# A three-helix binder on a VOC family protein, substitution by substitution

The surface covered here is a greasy, shallow face of β-strands rimmed by loops. Its strands offer aliphatic and aromatic side chains. The loops add a tryptophan, several prolines and a few acidic residues, so a binder meets both oily ground and charge at the edges.

The target is a VOC family protein from Acidimicrobiia bacterium, possibly one domain of a longer chain. The structures are computational models, and the effect of every substitution was likewise computed from the modelled interface, not measured by experiment. Whether any variant really binds is therefore unknown.

Target sequence: MPRPMHFEIPVDDANRAAAFYQQAFGWEIQQWEGAPYWLVTSGPDEEPGINGALGPRGENFMAPMFVIAVDDIEAAMKTAERAGAKIVVDKSPIPGVGWSAYFTDTEGNQMGLFQDDTSVTMD

Starting binder sequence: SLYKRMKRTLELFFEVFDQSPYIVFGKYLFIILLKRMKKIIEKSNLSEEEKQEIYKLLAEAAEEMKKHYAAALKREEERMKKKEKNQ

Predicted complex (target, then binder):
């Protein structure tokens, strides 16, 4: 069953945002090697939930978004389109990782799709 | 060789990352790629010397990723500035 596997939260002041989520929910938030990228662990792997990241706000990252894990990204894109989604980035190879695509739902929210596939190459 | 295949995969990853407007998720996928490559190295039949050569490749790739990530954010910042000026 397709389910969210990752979330991303855009931030304007990362220290303020990290402090909020740590204080409010006890999230573990770690900046990656001094870059403006924060890896979020919302809980231990044994508990239900998903992990995510904080990153700089941008034109294609104005609001929180989810990435939905799927077994067959082409089938998922077709199902989403039939349900009213607009594909904004078509199926793309991610070398060594899998396939990604992005759509806007019927409400105008941007979401990602991800199919795990370690065999992916560019050619 | 495992070294050559991993080096090529990293080069292709950077090309795809540079073309994507989804900078934060692209960075996350890089972390996933490195985790998977480390597991493959750990489970391989390579000598310790051969494994260390590949671990060095991964460390160099992590440093290279910092440059790609910074450049992507700079392009996003410049695009946002042009949009504000043209309004």
């Amino acid at each position: 069953m397709p389910r969210p596997m990752h979330f991303e939260i855009p931030v304007d002041d990362a220290n303020r945002a990290a402090a909020f989520y740590q204080q409010a929910f006890g999230w573990e938030i770690q900046q990656w090697e001094g870059a403006p990228y924060w890896l979020v662990t919302s809980g231990p792997d044994e508990e239900p939930g998903i992990n995510g990241a904080l990153g700089p706000r941008g034109e294609n990252f104005m609001a929180p978004m989810f990435v939905i894990a799927v077994d067959d990204i082409e089938a998922a894109m077709k199902t989403a389109e039939r349900a009213g989604a607009k594909i904004v980035v078509d199926k793309s190879p991610i070398p060594g990782v899998g396939w990604s695509a992005y759509f806007t739902d019927t409400e105008g929210n941007q979401m990602g799709l991800f199919q795990d596939d370690t065999s992916v190459t560019m050619d | 060789s495992l070294y050559k295949r991993m080096k090529r995969t990293l080069e292709l990853f950077f090309e795809v990352f540079d073309q994507s407007p989804y900078i934060v998720f692209g960075k996350y996928l890089f972390i996933i790629l490195l985790k998977r490559m480390k597991k493959i190295i750990e489970k391989s039949n390579l000598s310790e010397e051969e494994k260390q050569e590949i671990y060095k490749l991964l460390a160099e790739a992590a440093e290279e990723m910092k440059k790609h990530y910074a450049a992507a954010l700079k392009r996003e910042e410049e695009r946002m500035k042009k949009k504000e000026k043209n309004q």

The binder is an 87-residue minibinder with three helices. Helix 2 runs through the middle of the modelled interface: its F25 lies against target H6, V67 and F114, while its R36 forms a salt bridge with target D116. Helix 1 leans on target I94 and P95. Helix 3 covers the loops around target W32, P36 and E59. Each variant below is compared with the incumbent, the best design so far.

## L29A with Y69K

This variant carries two substitutions, L29A in helix 2 and Y69K in helix 3. It ranks far lower than the starting design, which remains the incumbent.

In the incumbent, binder L29 sits against target I94 and F114. Binder Y69 covers target A35, P36 and Y37, and its side chain hydrogen-bonds to the backbone of P36. A29 is left with only slight contact to I94 and V97, and K69 has no lasting contact at all. Binder L73 also loses its hold on P36 and P56. The likely reason is the loss of nonpolar and aromatic surface, but the pair cannot show which substitution costs more.

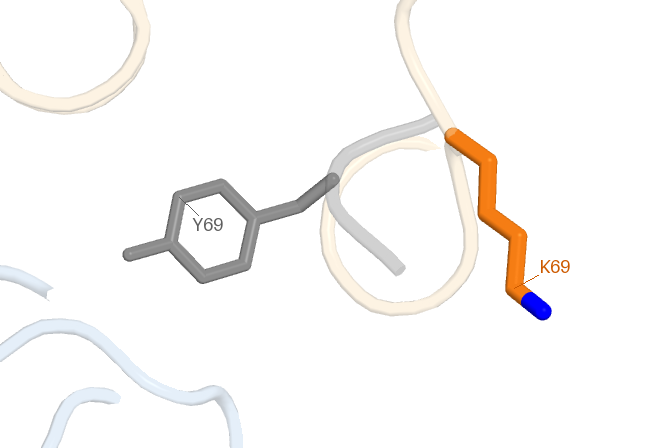
Y69K, with the old side chain in gray and the new one in orange, the old binder being laid onto the new pose; no target residue is close enough to be drawn. Dashes in these pictures mark polar contacts in a single prediction; some don't hold up in repeat predictions, and the text doesn't count them.

## K27L

A single substitution in helix 2, K27L, exchanges a charged side chain for a nonpolar one. The calculation favors it, and L27 is carried forward in the new incumbent.

Both side chains touch the same target residues, W32 and Y37, so the difference lies in the kind of contact rather than its location. Leucine probably suits these two aromatic rings better because it has no charge to keep in water. Nearby, binder F30 now also rests against W32, and the K66 side chain hydrogen-bonds to the backbone of E33.

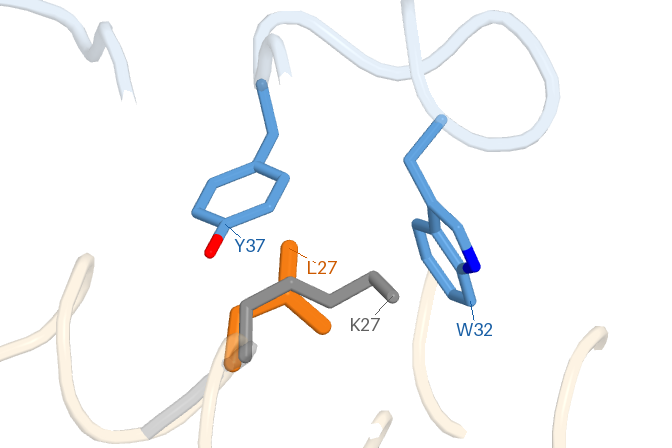
K27L beside target W32 and Y37.

## L27I with L73W

Here L27I in helix 2 is joined by L73W in helix 3. Predicted binding is weaker, and the incumbent keeps both leucines.

Binder I27 still touches target W32 and Y37. At position 73, leucine contacts target P36 and P56, whereas tryptophan keeps P56, gives up P36 and reaches R57. The bulkier ring may fit this spot less well, though the paired substitutions leave the blame unassigned.

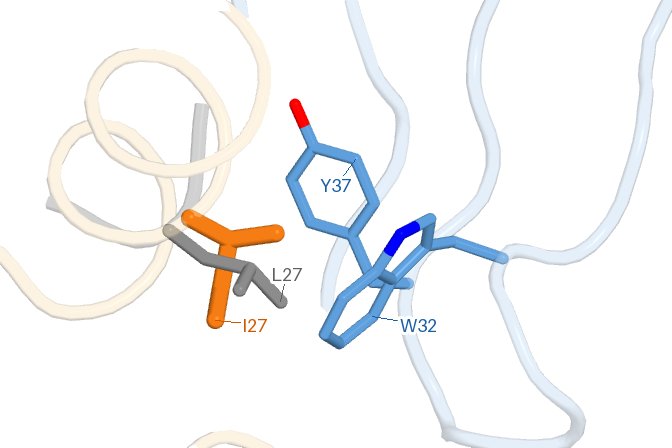
L27I beside target W32 and Y37.

## Y28L with E76Q

Y28L, in helix 2, is tested together with E76Q, in helix 3. The variant ranks level with the incumbent, so neither substitution is kept.

Binder residue 28 touches target H6 as tyrosine and as leucine. E76 lies along target G58 and E59, and its side chain hydrogen-bonds to the backbone of E59 despite the like charge of that residue. Q76 loses the hydrogen bond but also the repulsion, while staying in contact with both residues. Those two changes may roughly cancel.

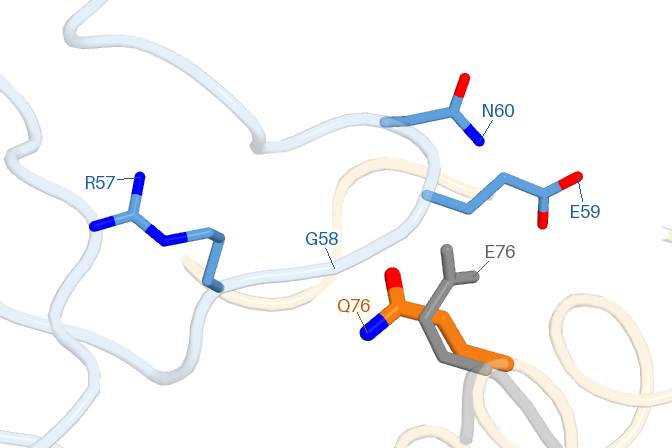
E76Q near target R57, G58, E59 and N60.

## Y28M

Y28M replaces an aromatic side chain in helix 2 with a flexible nonpolar one. The calculation finds next to no difference, and Y28 stays in the incumbent.

M28 keeps the contact with target H6 and adds one with Y37. The extra contact brings no predicted gain. Perhaps it simply makes up for the lost ring.

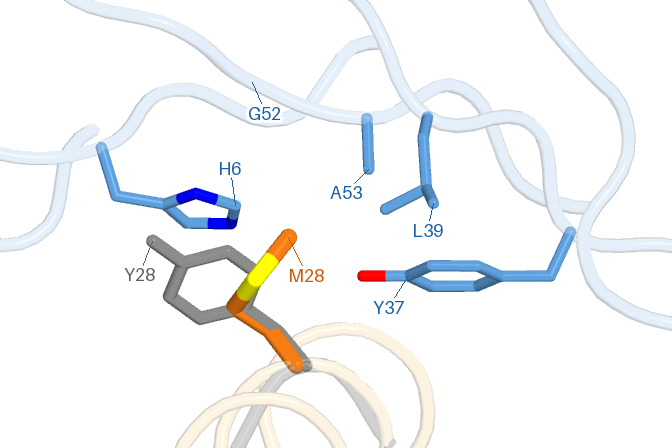
Y28M among target H6, Y37, L39, G52 and A53.

## Y28L

This time Y28L stands alone. It ranks about even with the incumbent, which again is left unchanged.

L28 still rests on target H6, and the binder's backbone at this position now hydrogen-bonds to Y37. Meanwhile, binder F25 drops its contacts with target E8 and Y102. These shifts may offset one another. Taken with the paired variant above, the result suggests that E76Q costs little too.

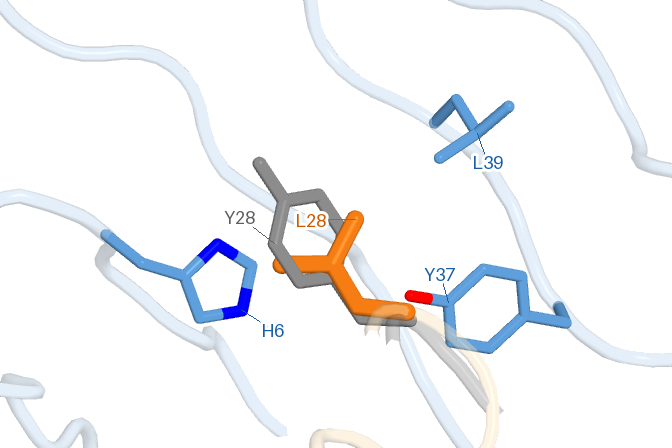
Y28L near target H6, Y37 and L39.

## L12F with L33D

L12F enlarges a nonpolar side chain in helix 1, and L33D puts an acid near the end of helix 2. Together they are disfavored by the calculation, and the incumbent stands.

F12 keeps the contact that L12 makes with target P95 and gains M122. At position 33, leucine lies against target G96 and V97, but aspartate touches only V97. A charged side chain is a poor partner for valine, which may explain the drop, although L12F has not been tested separately.

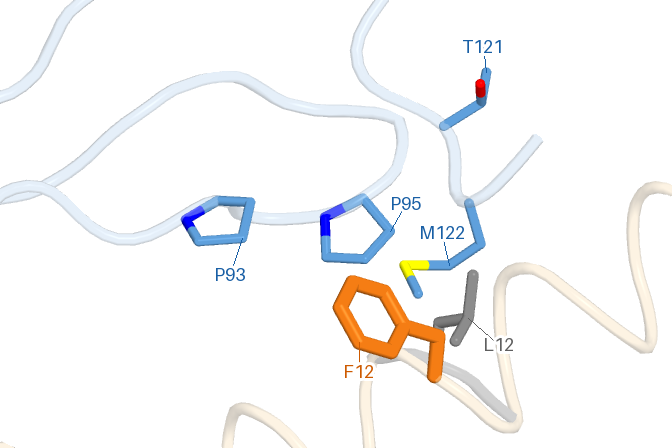
L12F near target P93, P95, T121 and M122.

## R36K

R36K, at the far end of helix 2, swaps one positively charged side chain for another. Predicted binding is essentially unchanged, and R36 remains.

The R36 side chain forms a salt bridge with target D116, hydrogen-bonds to the backbone of V97 and touches T118. K36 keeps the salt bridge, hydrogen-bonds to T118 and rests on V97, but gives up the hydrogen bond to the V97 backbone. The retained positive charge opposite D116 probably accounts for the small effect.

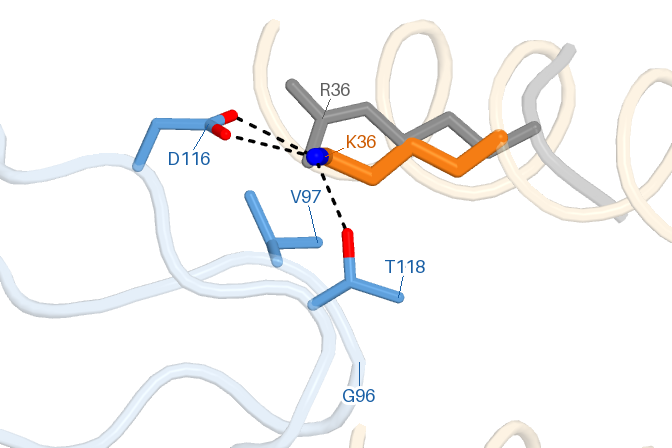
R36K near target G96, V97, D116 and T118.

## P21K

P21K alters the loop between helices 1 and 2. The variant ranks on a par with the incumbent, and proline is retained.

P21 only grazes target N60 and V89. K21 makes a firmer contact with N60, yet this does not register as an improvement. The position seems to sit at the edge of the interface, where side chain identity may matter less.

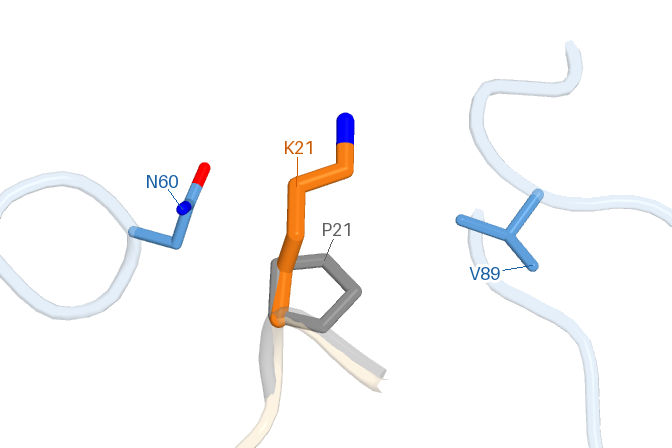
P21K near target N60 and V89.

## F30D

In helix 2, F30D trades a large aromatic side chain for a small acid. It ranks far lower than the incumbent, so F30 stays.

Binder F30 rests against target W32, and D30 has no lasting contact with the target. As the only substitution in the variant, F30D accounts for the whole predicted loss. The likely cause is the missing aromatic, nonpolar surface beside the tryptophan.

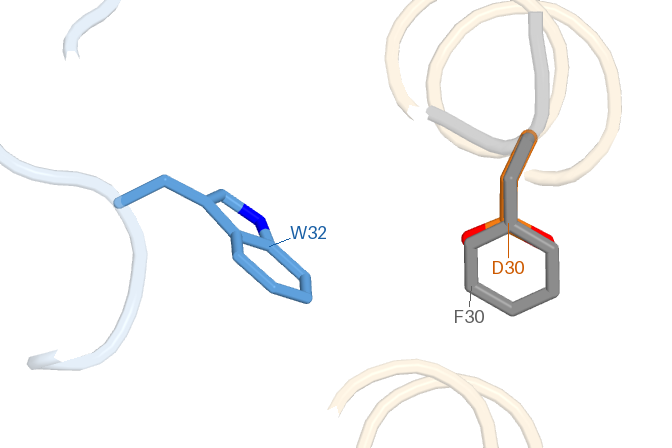
F30D beside target W32.

## R5D with I31Y

R5D reverses a charge in helix 1, and I31Y brings a larger, more polar side chain into helix 2. The variant ranks lower, and neither substitution is adopted.

Binder residue 5 has no lasting target contact as either arginine or aspartate. I31 touches target W32, Y37 and L39, whereas Y31 keeps only L39. The lost contacts point toward I31Y as the more probable cause, but without a separate test this remains a suspicion.

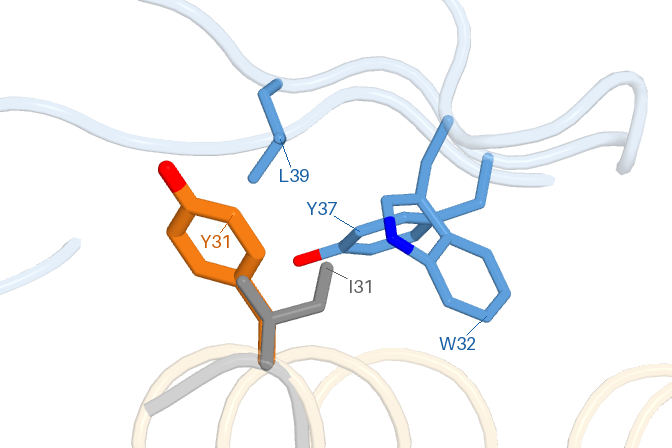
I31Y near target W32, Y37 and L39.

## K66L

K66L removes a positive charge from helix 3. The calculation puts it level with the incumbent, which keeps its lysine.

K66 lies against target W32 and E33, and its side chain hydrogen-bonds to the backbone of E33. L66 holds the two contacts without the hydrogen bond, and binder M65 moves off W32. In partial compensation, perhaps, binder E63 no longer sits close to the like-charged E33.

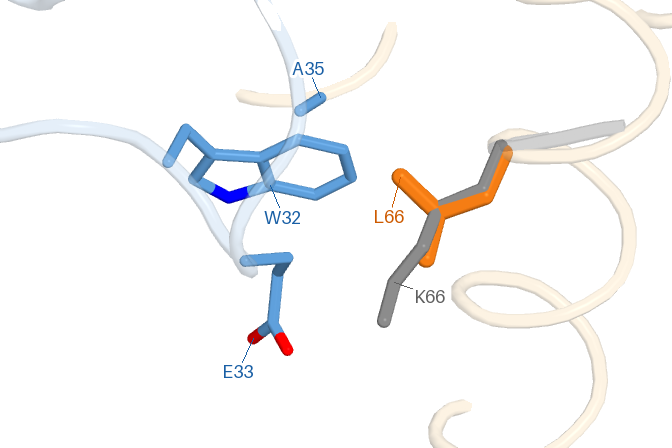
K66L near target W32, E33 and A35.

## F13L with A62R

F13L trims an aromatic side chain in helix 1, while A62R adds a long, positively charged one in helix 3. Predicted binding holds steady, and the incumbent is unchanged.

F13 rests on target I94, but L13 makes only light contact with I94, P95 and V97. R62 goes the other way: where A62 just brushes W32, arginine covers W32 and E33 and forms a salt bridge with E33. A gain at one site may hide a loss at the other, and this variant cannot tell.

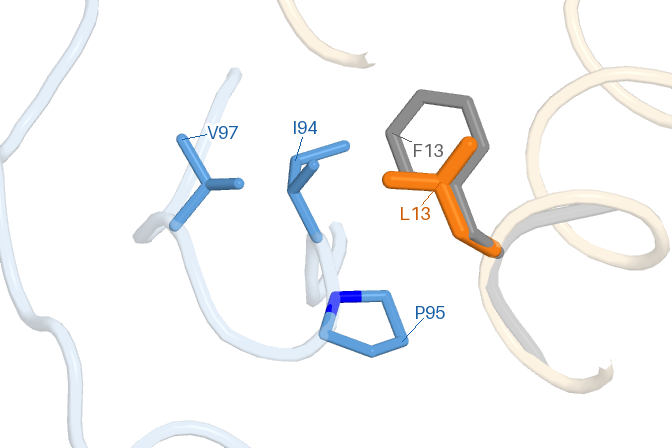
F13L near target I94, P95 and V97.

## L33V

L33V shortens a nonpolar side chain in helix 2 by a single carbon. Even so, the variant ranks lower, and L33 is kept.

L33 touches target G96 and V97, while V33 reaches only V97. Since nothing else is substituted, the predicted loss belongs to this position. The smaller side chain probably covers too little of this patch.

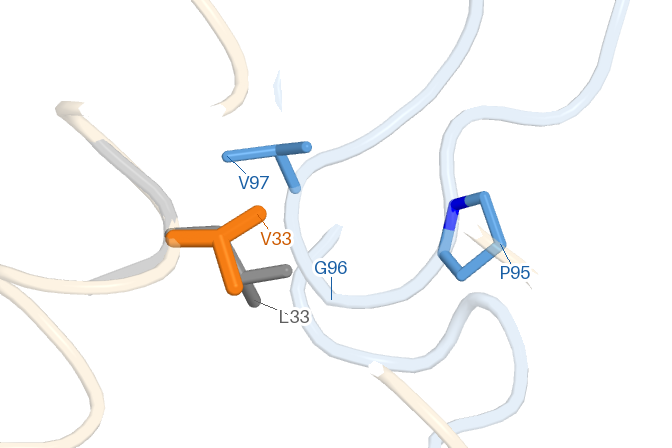
L33V near target P95, G96 and V97.

## L12D with P21D

Two acids enter together: L12D in helix 1 and P21D in the loop that follows. Predicted binding is stronger, and both substitutions join L27 in the new incumbent.

D12 stays against target P95 and also touches M122, while D21 makes only slight contact with N60. Elsewhere, the binder backbone at V24 and Y28 now hydrogen-bonds to target Y37. F25 gains M5 but loses E8 and Y102. An acid beside proline and methionine is not an obvious improvement, and the contacts do not clearly explain the result. Nor can the credit be divided between the two.

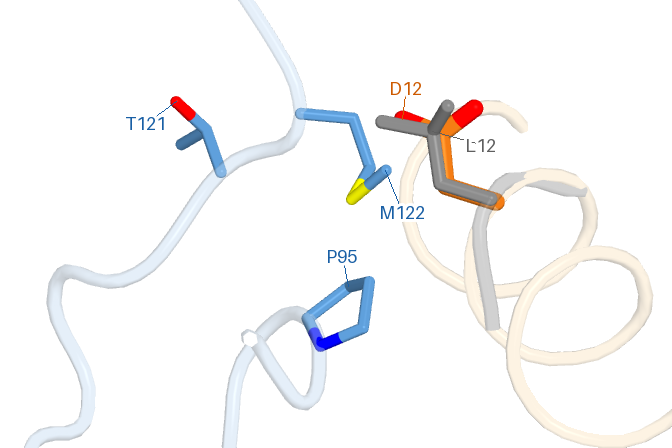
L12D near target P95, T121 and M122.

## L27I with M80V

L27I returns, now in the new incumbent and paired with M80V in helix 3. The variant ranks about the same, and the incumbent keeps L27 and M80.

I27 again touches target W32 and Y37, as leucine does. M80 rests on target G58 and E59, while the smaller V80 only brushes E59. Backbone hydrogen bonds also shift: D21 gains one to N60, and V24 exchanges Y37 for Y102. These changes may balance out.

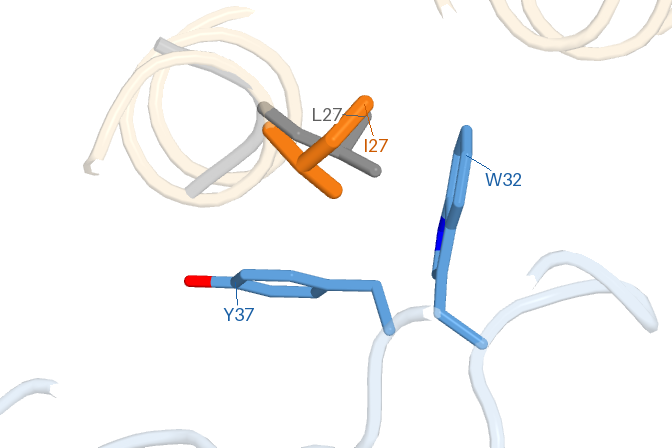
L27I beside target W32 and Y37.

## V16T with L33Y

V16T makes a helix 1 side chain more polar, and L33Y puts an aromatic ring in helix 2. The pair is disfavored by the calculation, and the incumbent is retained.

V16 sits firmly on target P95 and M122, whereas T16 makes only faint contact there and with P93 and I94. Y33 still touches G96 and V97, as L33 does. The threonine's polarity may weaken the first site, but the tyrosine could also contribute. The variant doesn't separate them.

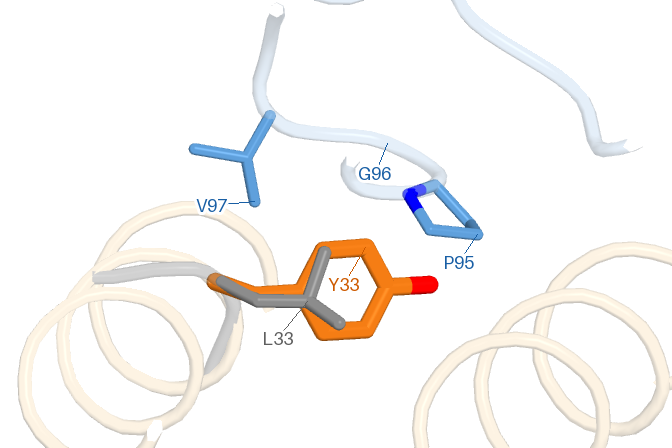
L33Y near target P95, G96 and V97.

## The best design

The overall best is the incumbent carrying K27L, L12D and P21D. It ranks far higher than the starting design, and its interface is modelled with confidence.

Final binder sequence: SLYKRMKRTLEDFFEVFDQSDYIVFGLYLFIILLKRMKKIIEKSNLSEEEKQEIYKLLAEAAEEMKKHYAAALKREEERMKKKEKNQ

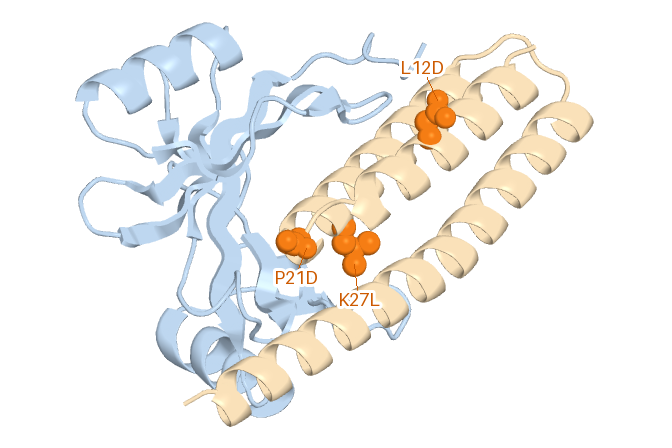
The whole final complex, with the target in pale blue, the binder in pale orange and the substituted side chains L12D, P21D and K27L as orange spheres.

## What this target wants from a binder

The predictions favor a nonpolar helix 2 across the middle of the site. Around target W32 and Y37, position 27 does better with leucine than with lysine. Isoleucine there gives mixed results, always alongside another substitution. Position 30 favors its phenylalanine over an acid, the clearest single loss seen. Position 31 probably wants to stay isoleucine, though its tyrosine was tested only with R5D.

Near target G96 and V97, leucine is the best choice tried at position 33. Valine alone ranks lower, and aspartate and tyrosine do so in company. L29 and Y69 appear to matter as a pair, with their separate shares unknown.

Other positions are forgiving. Position 28 accepts tyrosine, leucine or methionine, and position 66 accepts lysine or leucine. Position 36 works with arginine or lysine, both of which can pair with target D116; an uncharged side chain is untested there.

Acids at positions 12 and 21 are favored together, for reasons that remain unclear, and lysine at 21 alone changes little. That result should not be stretched into a general rule for acids: beside W32, the predictions advise against one. What they favor most plainly is keeping well-matched nonpolar side chains in the center and treating extra contacts at the rim as no guarantee of stronger predicted binding.